# Side-chain substitutions in a minibinder for a FecR domain-containing protein

The target is a FecR domain-containing protein from Parabacteroides sp. AD58.

Target sequence: MKKGSTITCFIENNAVNRKVHLEGEAFFDVYKDAKRPFIVETKDIEVRVFGTAFTVKEDLTGETKVSLLRGSVAVEKDHLLKKIKPGEMAVYSPRRKNIETKKIDACFESVWAKDTLSIEKKTLVEVMKYLEKWYDIRIIVGQNISEDHAFTFTLTDEPIEEVMRLISRISPVQYHFNEDSILVINE

Starting minibinder: MTILTIRARPSENGRDYEADVESTDPDLDYELTVTRIRRNIVSVSLRARNARGDEEVLRFRLALR

Predicted structure:
């Protein structure tokens, strides 16, 4: 799968069609309209919504994943149909030719697409998982890291080094980037 | 039918992005905005009239990874 995303929009008779074709990963926050569905078409599935905040991702394993933050979603492939609720993910497997659903933390799964990252009363390990998503980096957290601190903060466009300095003032951890550009956290 | 394709990719150095927009009719009356939100994310806004003559806006965010 190539890096990046491609979205195709259609305009018919000077009107924008409420259907797009997606290759890659996208977040949609579609205005509610019970009479006109919005459709996201991918190589394998169609995603139909009527007013929904959701993510569609074609991942490296060839699976297509749909995460629902708000609203309702129907995911279709041929005769397969799955409806999911907020906090759920639908996964289409081309290998198994099925759609399965599972519960997820939808706020966590969609955080990459937000304007701000809001952390409220999270442990260091939890914070690092959010930072992995937010900065799109790998973070290795050493064993025996204290979980005694609760972190609350909001990020917008701070570089990761600034965030790590602030975290280090509260929790006495050491950090460095290794030669693979992985952020390593130790006490 | 006009087909509008937006391709967004990270640059080769991984610090920037490239966005290519192709249209089968580039003179058609629509407004497309592509804005970088963060290193690996662009926001896309497409404005055109709907069949009733009212403005319709499609907005979405694309991952570059």
């Amino acid at each position: 799968m190539k890096k990046g995303s491609t979205i195709t929009c259609f305009i018919e008779n000077n009107a924008v069609n409420r259907k797009v074709h997606l290759e890659g990963e996208a977040f949609f926050d579609v205005y509610k309209d019970a009479k006109r569905p919005f459709i996201v078409e991918t190589k394998d599935i169609e995603v139909r919504v009527f007013g929904t905040a959701f993510t569609v991702k074609e991942d490296l394993t060839g699976e297509t994943k749909v995460s629902l933050l708000r609203g309702s979603v129907a995911v279709e492939k041929d005769h397969l149909l799955k409806k999911i609720k907020p906090g759920e993910m639908a996964v289409y497997s081309p290998r198994r030719k099925n759609i399965e659903t599972k519960k997820i933390d939808a706020c966590f799964e969609s955080v990459w697409a937000k304007d701000t990252l809001s952390i409220e009363k999270k442990t260091l390990v939890e914070v690092m998982k959010y930072l992995e998503k937010w900065y799109d980096i790998r973070i290795i957290v050493g064993q025996n890291i204290s979980e005694d601190h609760a972190f609350t903060f909001t990020l917008t466009d701070e570089p990761i080094e600034e965030v790590m300095r602030l975290i280090s003032r509260i929790s006495p951890v050491q950090y460095h980037f290794n030669e693979d550009s992985i952020l390593v956290i130790n006490e | 039918m006009t087909i509008l394709t937006i391709r967004a990719r990270p640059s080769e150095n991984g610090r920037d992005y490239e966005a290519d927009v192709e249209s089968t009719d580039p003179d058609l009356d629509y407004e497309l905005t592509v804005t970088r939100i963060r290193r690996n994310i662009v926001s896309v806004s497409l404005r055109a009239r709907n069949a009733r003559g009212d403005e319709e806006v499609l907005r979405f965010r694309l991952a570059l990874r």

All structures and binding effects here are computed, not measured.

1. Is binding impaired by Leu4→Val with Leu64→Asp? In the starting design, our reference, the binder's Leu4 pairs backbone to backbone with target Cys9, and Leu64 grazes target Lys3 and Gly4. Yes, binding is predicted to be impaired. Val4 keeps the pairing, while Asp64 lies against target Lys2, Lys3 and Gly4 and hydrogen-bonds to the Lys3 backbone. These contacts don't explain the decline.

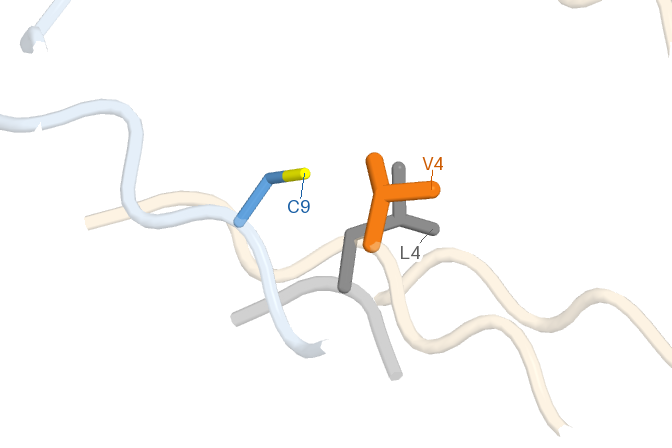
Leu4→Val beside target Cys9, with the old side chain gray, the new one orange and the target's residues blue. The close-ups each come from a single predicted structure, whose polar contacts are dashed; a bond that most other predictions lack is treated as absent in the text.

2. What happens to binding with Arg39→Pro and Ile41→Val? The binder's loop residue Arg39 has no lasting target contact, and Ile41 rests on target Trp112. Predicted binding likely goes down. Val41 still reaches Trp112, but binder Tyr30 loses target Ile11 and binder Phe60 loses target Cys9. Valine may cover the tryptophan less well, or proline may constrain the loop.

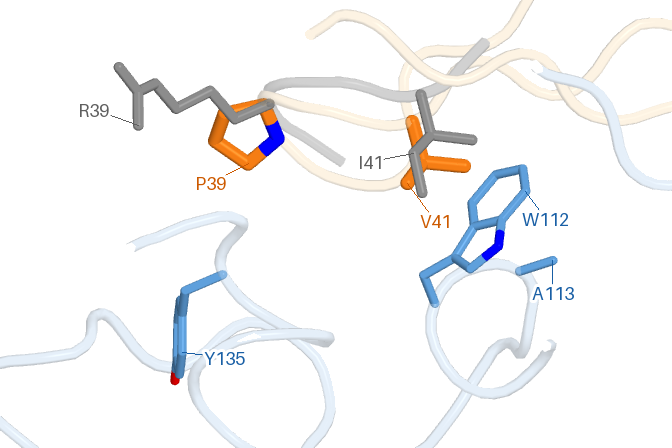
Ile41→Val and Arg39→Pro, with target Trp112, Ala113 and Tyr135.

3. Do Ile6→Lys and Leu64→Asn favour or disfavour binding? The binder's Ile6 both pairs with and packs against target Ile7, while Leu64 brushes target Lys3 and Gly4. They strongly disfavour it in the prediction. Lys6 only skims target Ser5, Asn64 makes little contact, and binder Thr2 stops pairing with target Ile11. A charged, flexible lysine may be a poor neighbour for the nonpolar Ile7.

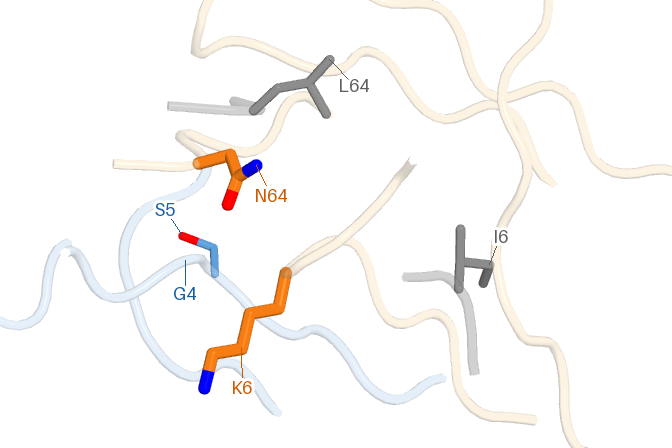
Ile6→Lys and Leu64→Asn near target Gly4 and Ser5, with the old binder laid onto the new pose.

4. Would a mutant with Arg59→Glu and Phe60→Tyr outcompete the reference? On the binder's last strand, Arg59 hardly meets target Asp29, while Phe60 nestles against target Ile7, Cys9 and Phe28. No, it is expected to lose by a wide margin. Glu59 leans on target Tyr31, and Tyr60 keeps Phe28 but trades Ile7 and Cys9 for target Val30 and Phe38. The added hydroxyl may not suit the original greasy site, though the charge reversal at 59 could also matter.

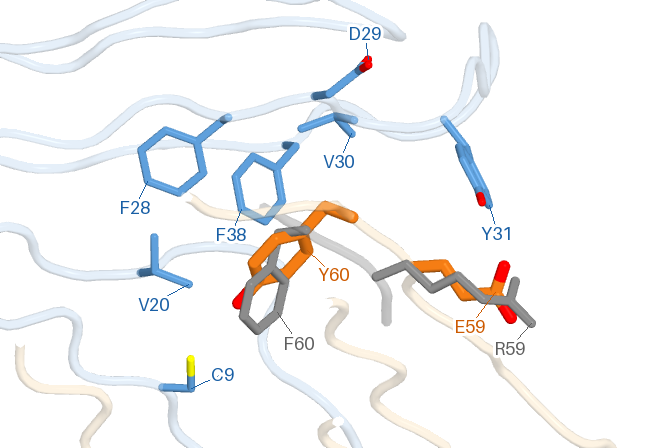
Phe60→Tyr and Arg59→Glu near target Cys9, Phe28, Val30, Tyr31 and Phe38, with the old binder overlaid on the new pose.

5. Are Pro10→Ser and Leu46→Tyr predicted to bring about stronger binding? The binder's Pro10 skims target Lys3 and Gly4, and Leu46 sits against target Cys9 and Val16. No, predicted binding weakens. Ser10 gains a backbone hydrogen bond with Lys3, but Tyr46 contacts target Ile11 instead of leucine's partners. Binder Leu58 and Phe60 also lose contacts, so the larger ring may be disturbing a shared hydrophobic cluster.

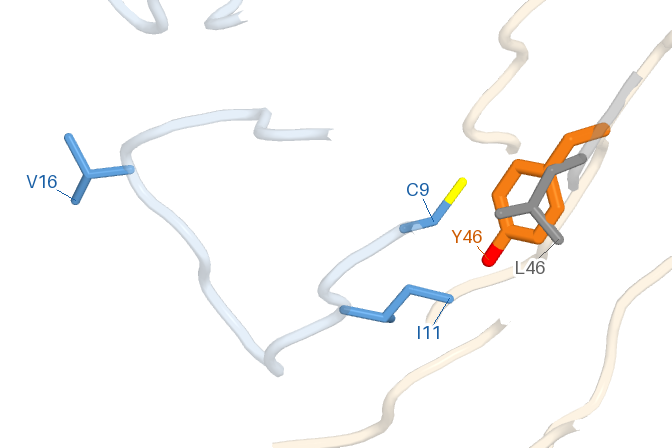
Leu46→Tyr with target Cys9, Ile11 and Val16.

6. How does Ile6→Leu with Phe60→Tyr compare with the reference? Both original binder residues pack against target Ile7, and Phe60 also meets target Cys9 and Phe28. The mutant probably underperforms by a long way. The binder shifts, Leu6 keeps only its backbone bond to Ile7, and Tyr60 again ends up against target Val30 and Phe38. The repeat casts suspicion on tyrosine, although it is never tested alone.

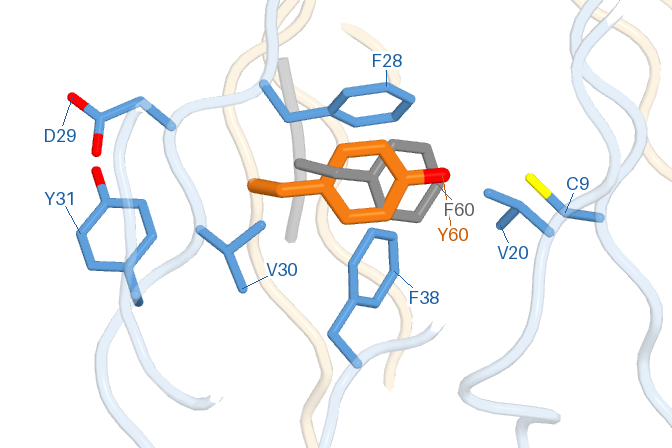
Phe60→Tyr among target Cys9, Phe28, Val30 and Phe38, with the old binder superimposed on the new pose.

7. Is binding impaired by Leu62→Ala and Leu64→Tyr? The binder's Leu62 covers target Ser5 and Ile7, while Leu64 lightly touches target Lys3 and Gly4. Yes, the predicted damage is severe. Tyr64 settles on Gly4, but Ala62 scarcely reaches Ile7, and binder Ile6 stops packing there too. A methyl group probably leaves much of leucine's space unfilled.

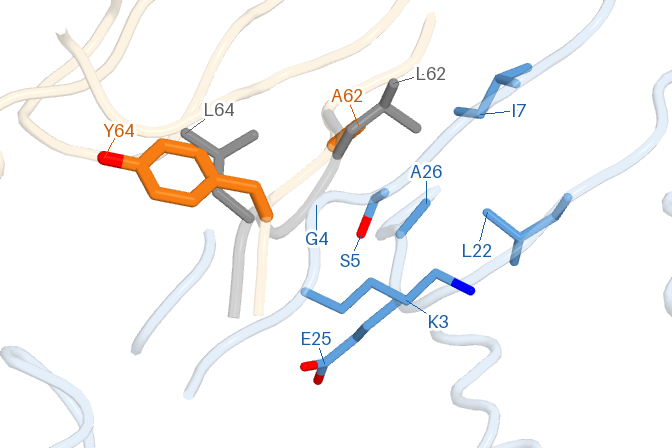
Leu62→Ala and Leu64→Tyr near target Gly4, Ser5, Ile7 and Ala26.

8. What happens to binding with Ala8→Leu and Leu64→Asp? Ala8, on the binder's first strand, pairs with target Ser5, and Leu64 grazes target Lys3 and Gly4. Binding is expected to go up, and this mutant becomes the reference. Asp64 rests on Gly4, while Leu8 pairs with and packs against target Ile7. The strand has apparently slid along the target, with binder Met1 now hydrogen-bonding to target Glu12 and Asn13. Extra nonpolar contact may help, but the two substitutions share the result.

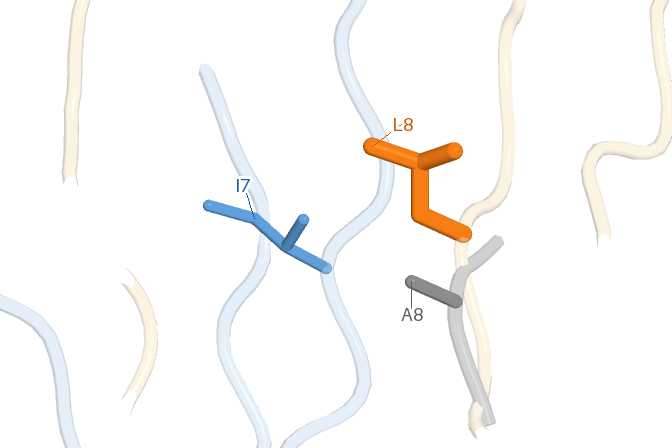
Ala8→Leu beside target Ile7, with the old binder laid onto the new pose.

9. Do Thr2→Leu and Glu56→Ser favour or disfavour binding? In the new reference, binder Thr2 touches target Phe10 and hydrogen-bonds to target Glu12. Binder Glu56 lies against target Ile11, Ala15 and Arg18 and forms a salt bridge with target Arg36. The pair is predicted to disfavour binding. Leu2 pairs with and packs on Ile11 as the strand slips back, and Ser56 keeps only Ala15. The lost polar contacts may be the cost.

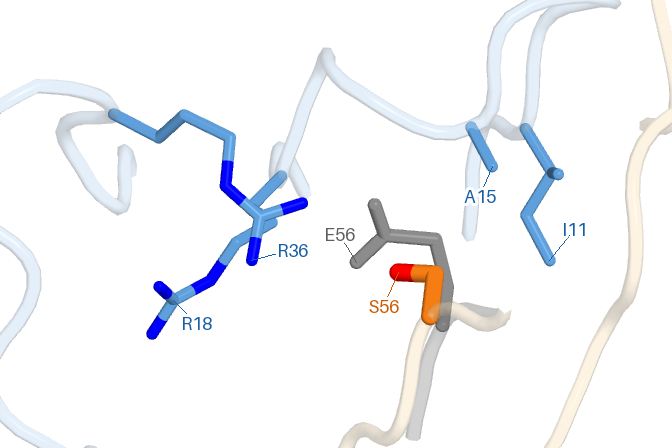
Glu56→Ser with target Ile11, Ala15, Arg18 and Arg36.

10. Would a mutant with Leu8→Val and Ile41→Leu outcompete the reference? The binder's Leu8 pairs with and leans on target Ile7, and Ile41 rests on target Trp112. No, it would plausibly lose heavily. The pose shifts and Val8 pairs with target Ser5, giving up the Ile7 packing, while Leu41 touches Trp112 and target Ala113. Valine may be too short at 8, or leucine the wrong shape at 41.

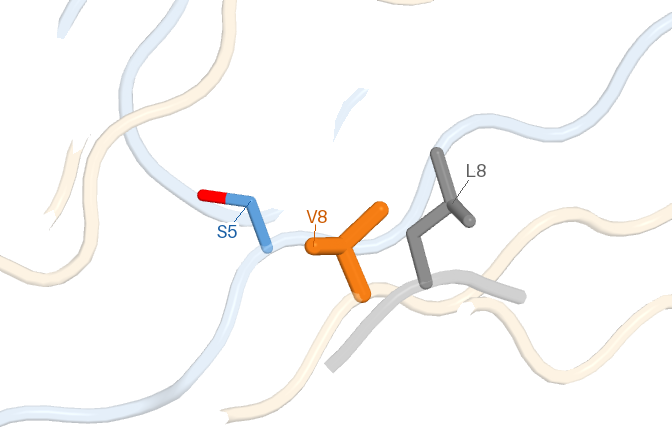
Leu8→Val beside target Ser5, with the old binder overlaid on the new pose.

11. Are Met1→Lys and Arg61→Trp predicted to give stronger binding? The backbone of binder Met1 bonds to target Glu12 and Asn13. Binder Arg61 pairs with target Phe27, hydrogen-bonds to the backbone of target Ala113 and forms a salt bridge with target Asp115. No, modelled binding weakens sharply. Lys1 makes only glancing contact. Trp61 keeps both hydrogen bonds and packs against target Phe27, Trp112 and Ala113, but this may not repay the loss of the salt bridge and the N-terminal bonds.

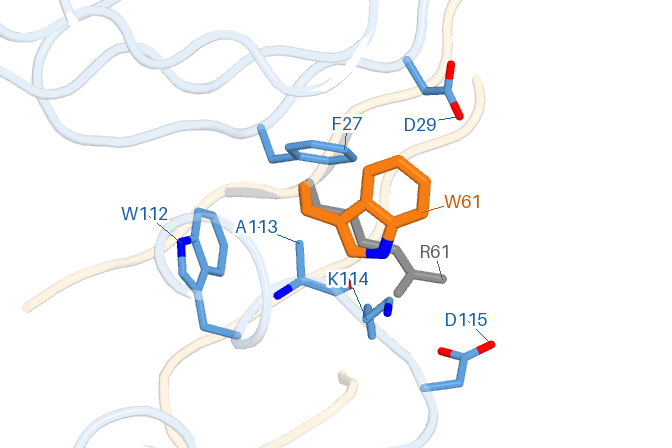
Arg61→Trp with target Phe27, Trp112, Ala113 and Asp115.

12. How does Thr2→Val with Tyr17→Lys compare with the reference? Binder Thr2 touches target Phe10 and bonds to target Glu12, while binder Tyr17 lies on target Ser5 and bonds to its backbone. The mutant probably underperforms. Val2, lacking a hydroxyl, keeps Phe10 but loses Glu12, and Lys17 keeps the hydrogen bond without the packing. Either loss could contribute.

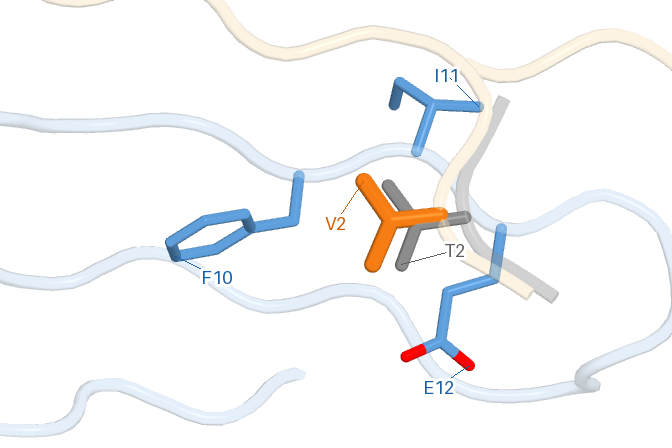
Thr2→Val with target Phe10, Ile11 and Glu12.

13. Is binding impaired by Leu4→Val and Glu56→Ser? Binder Leu4 now pairs with and packs on target Ile11, while binder Glu56 touches target Ile11, Ala15 and Arg18 and is salt-bridged to target Arg36. Not at all; predicted binding is enhanced, and this mutant becomes the reference. The pose shifts, returning the first strand to its original pairing, with Val4 opposite target Cys9. Ser56 tucks against target Ala15 and Val16 and hydrogen-bonds to the Val16 backbone, a fit that may offset the salt bridge. Each substitution appeared earlier in a losing mutant, so context seems to matter.

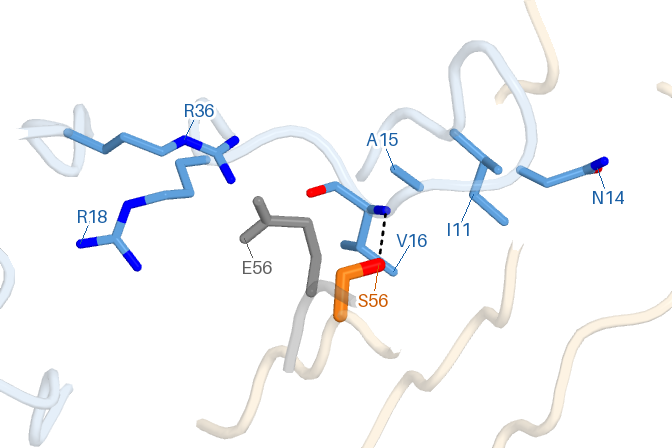
Glu56→Ser with target Ala15, Val16, Arg18 and Arg36.

14. What happens to binding with Ala48→Val and Arg61→Tyr? Binder Ala48 touches target Ala15, and binder Arg61 holds target Phe27, Ala113 and Asp115. Computed binding drops steeply. Val48 meets target Ile11, Asn14 and Val16, while binder Tyr30 and Leu46 lose Ile11, which suggests crowding. Tyr61 retains only Phe27, so the missing polar contacts may also count.

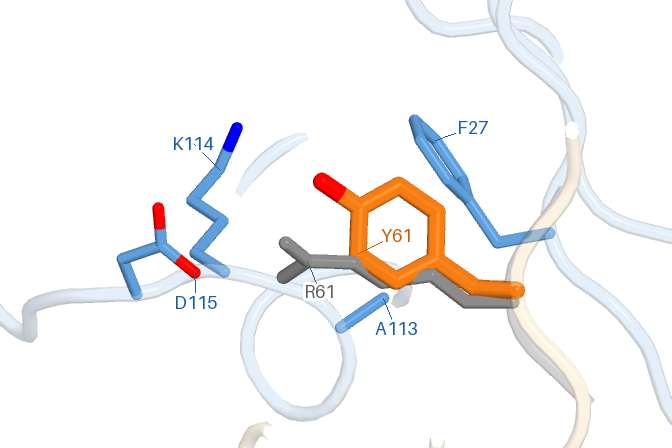
Arg61→Tyr with target Phe27, Ala113, Lys114 and Asp115.

15. Do Thr2→Leu and Arg61→Tyr favour or disfavour binding? Binder Thr2 now just pairs with target Ile11, and binder Arg61 bonds to target Phe27, Ala113 and Asp115. They are predicted to do neither, so the reference stands. Leu2 adds packing on Ile11. This time Tyr61 spreads over target Phe27, Trp112, Ala113 and Lys114 and hydrogen-bonds to Asp115. The salt bridge seems replaceable when another polar contact takes over.

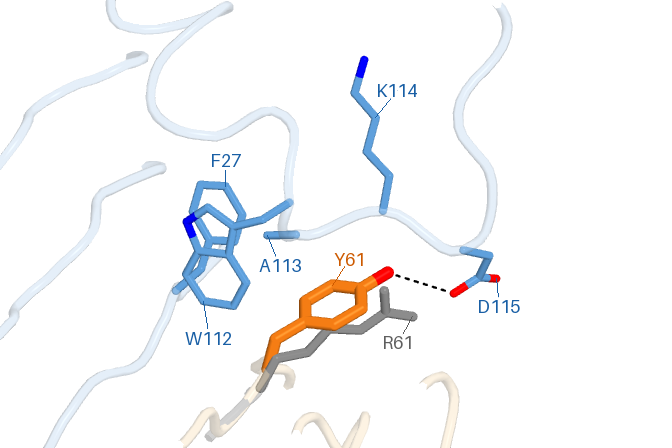
Arg61→Tyr with target Phe27, Trp112, Ala113, Lys114 and Asp115.

16. Would a mutant with Thr2→Leu and Asp29→Thr outcompete the reference? Binder Thr2 pairs with target Ile11, and the binder's loop residue Asp29 makes no consistent target contact. Plausibly not; they look evenly matched. Thr29 also stays clear of the target. Leu2 again packs on Ile11, but binder Tyr30 loses that contact and binder Leu46 loses target Val16, so gains and losses may cancel.

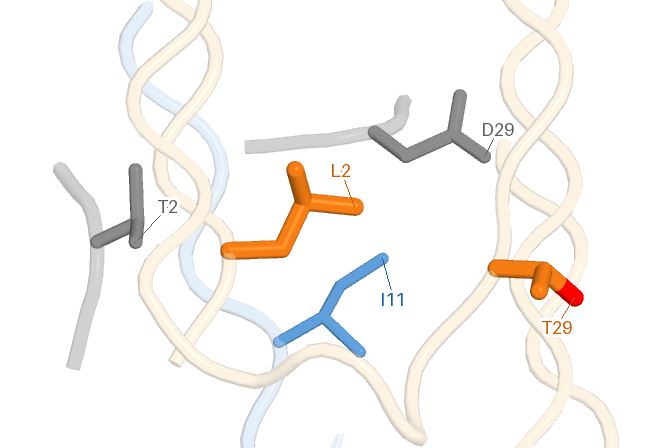
Thr2→Leu and Asp29→Thr, with target Ile11.

The best design is mutant 13, which carries Leu4→Val, Ala8→Leu, Glu56→Ser and Leu64→Asp. Its modelled interface is confident, and it is predicted to bind far better than the starting design.

Final minibinder: MTIVTIRLRPSENGRDYEADVESTDPDLDYELTVTRIRRNIVSVSLRARNARGDESVLRFRLADR

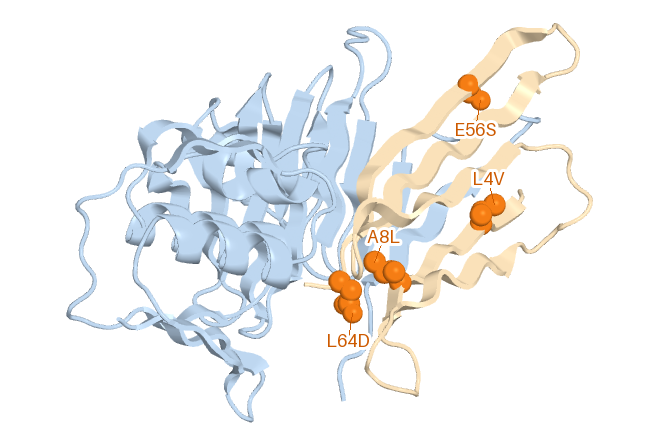
The final complex, with the target pale blue, the binder pale orange and the side chains that differ from the start as orange spheres.

So what does this target want? The predictions favour a binder that pairs strands with it in two places: binder positions 2, 4, 6 and 8 along target Ile11, Cys9, Ile7 and Ser5, and positions 61 and 63 along target Phe27 and Glu25. They also favour closely fitted nonpolar side chains, with binder Ile6, Leu46, Leu58, Phe60 and Leu62 covering the patch formed by target Ile7, Cys9, Val16, Phe28 and Phe38. Small binder residues, Ala48 and Ser56, suit the target loop at Ala15 and Val16.

Around target Trp112, the preferred design keeps binder Ile41 against the ring, Arg38 bonded to the nearby backbone and Arg65 salt-bridged to target Glu25. Binder position 61 appears to need a side chain that can bond to target Asp115: arginine or, in one setting, tyrosine.

The predictions argue against tyrosine at binder position 46 or 60, lysine at 6, alanine at 62 and extra bulk at 48. Every substitution was tested with a partner, so these warnings are inferences, and the four retained substitutions are best treated as a set.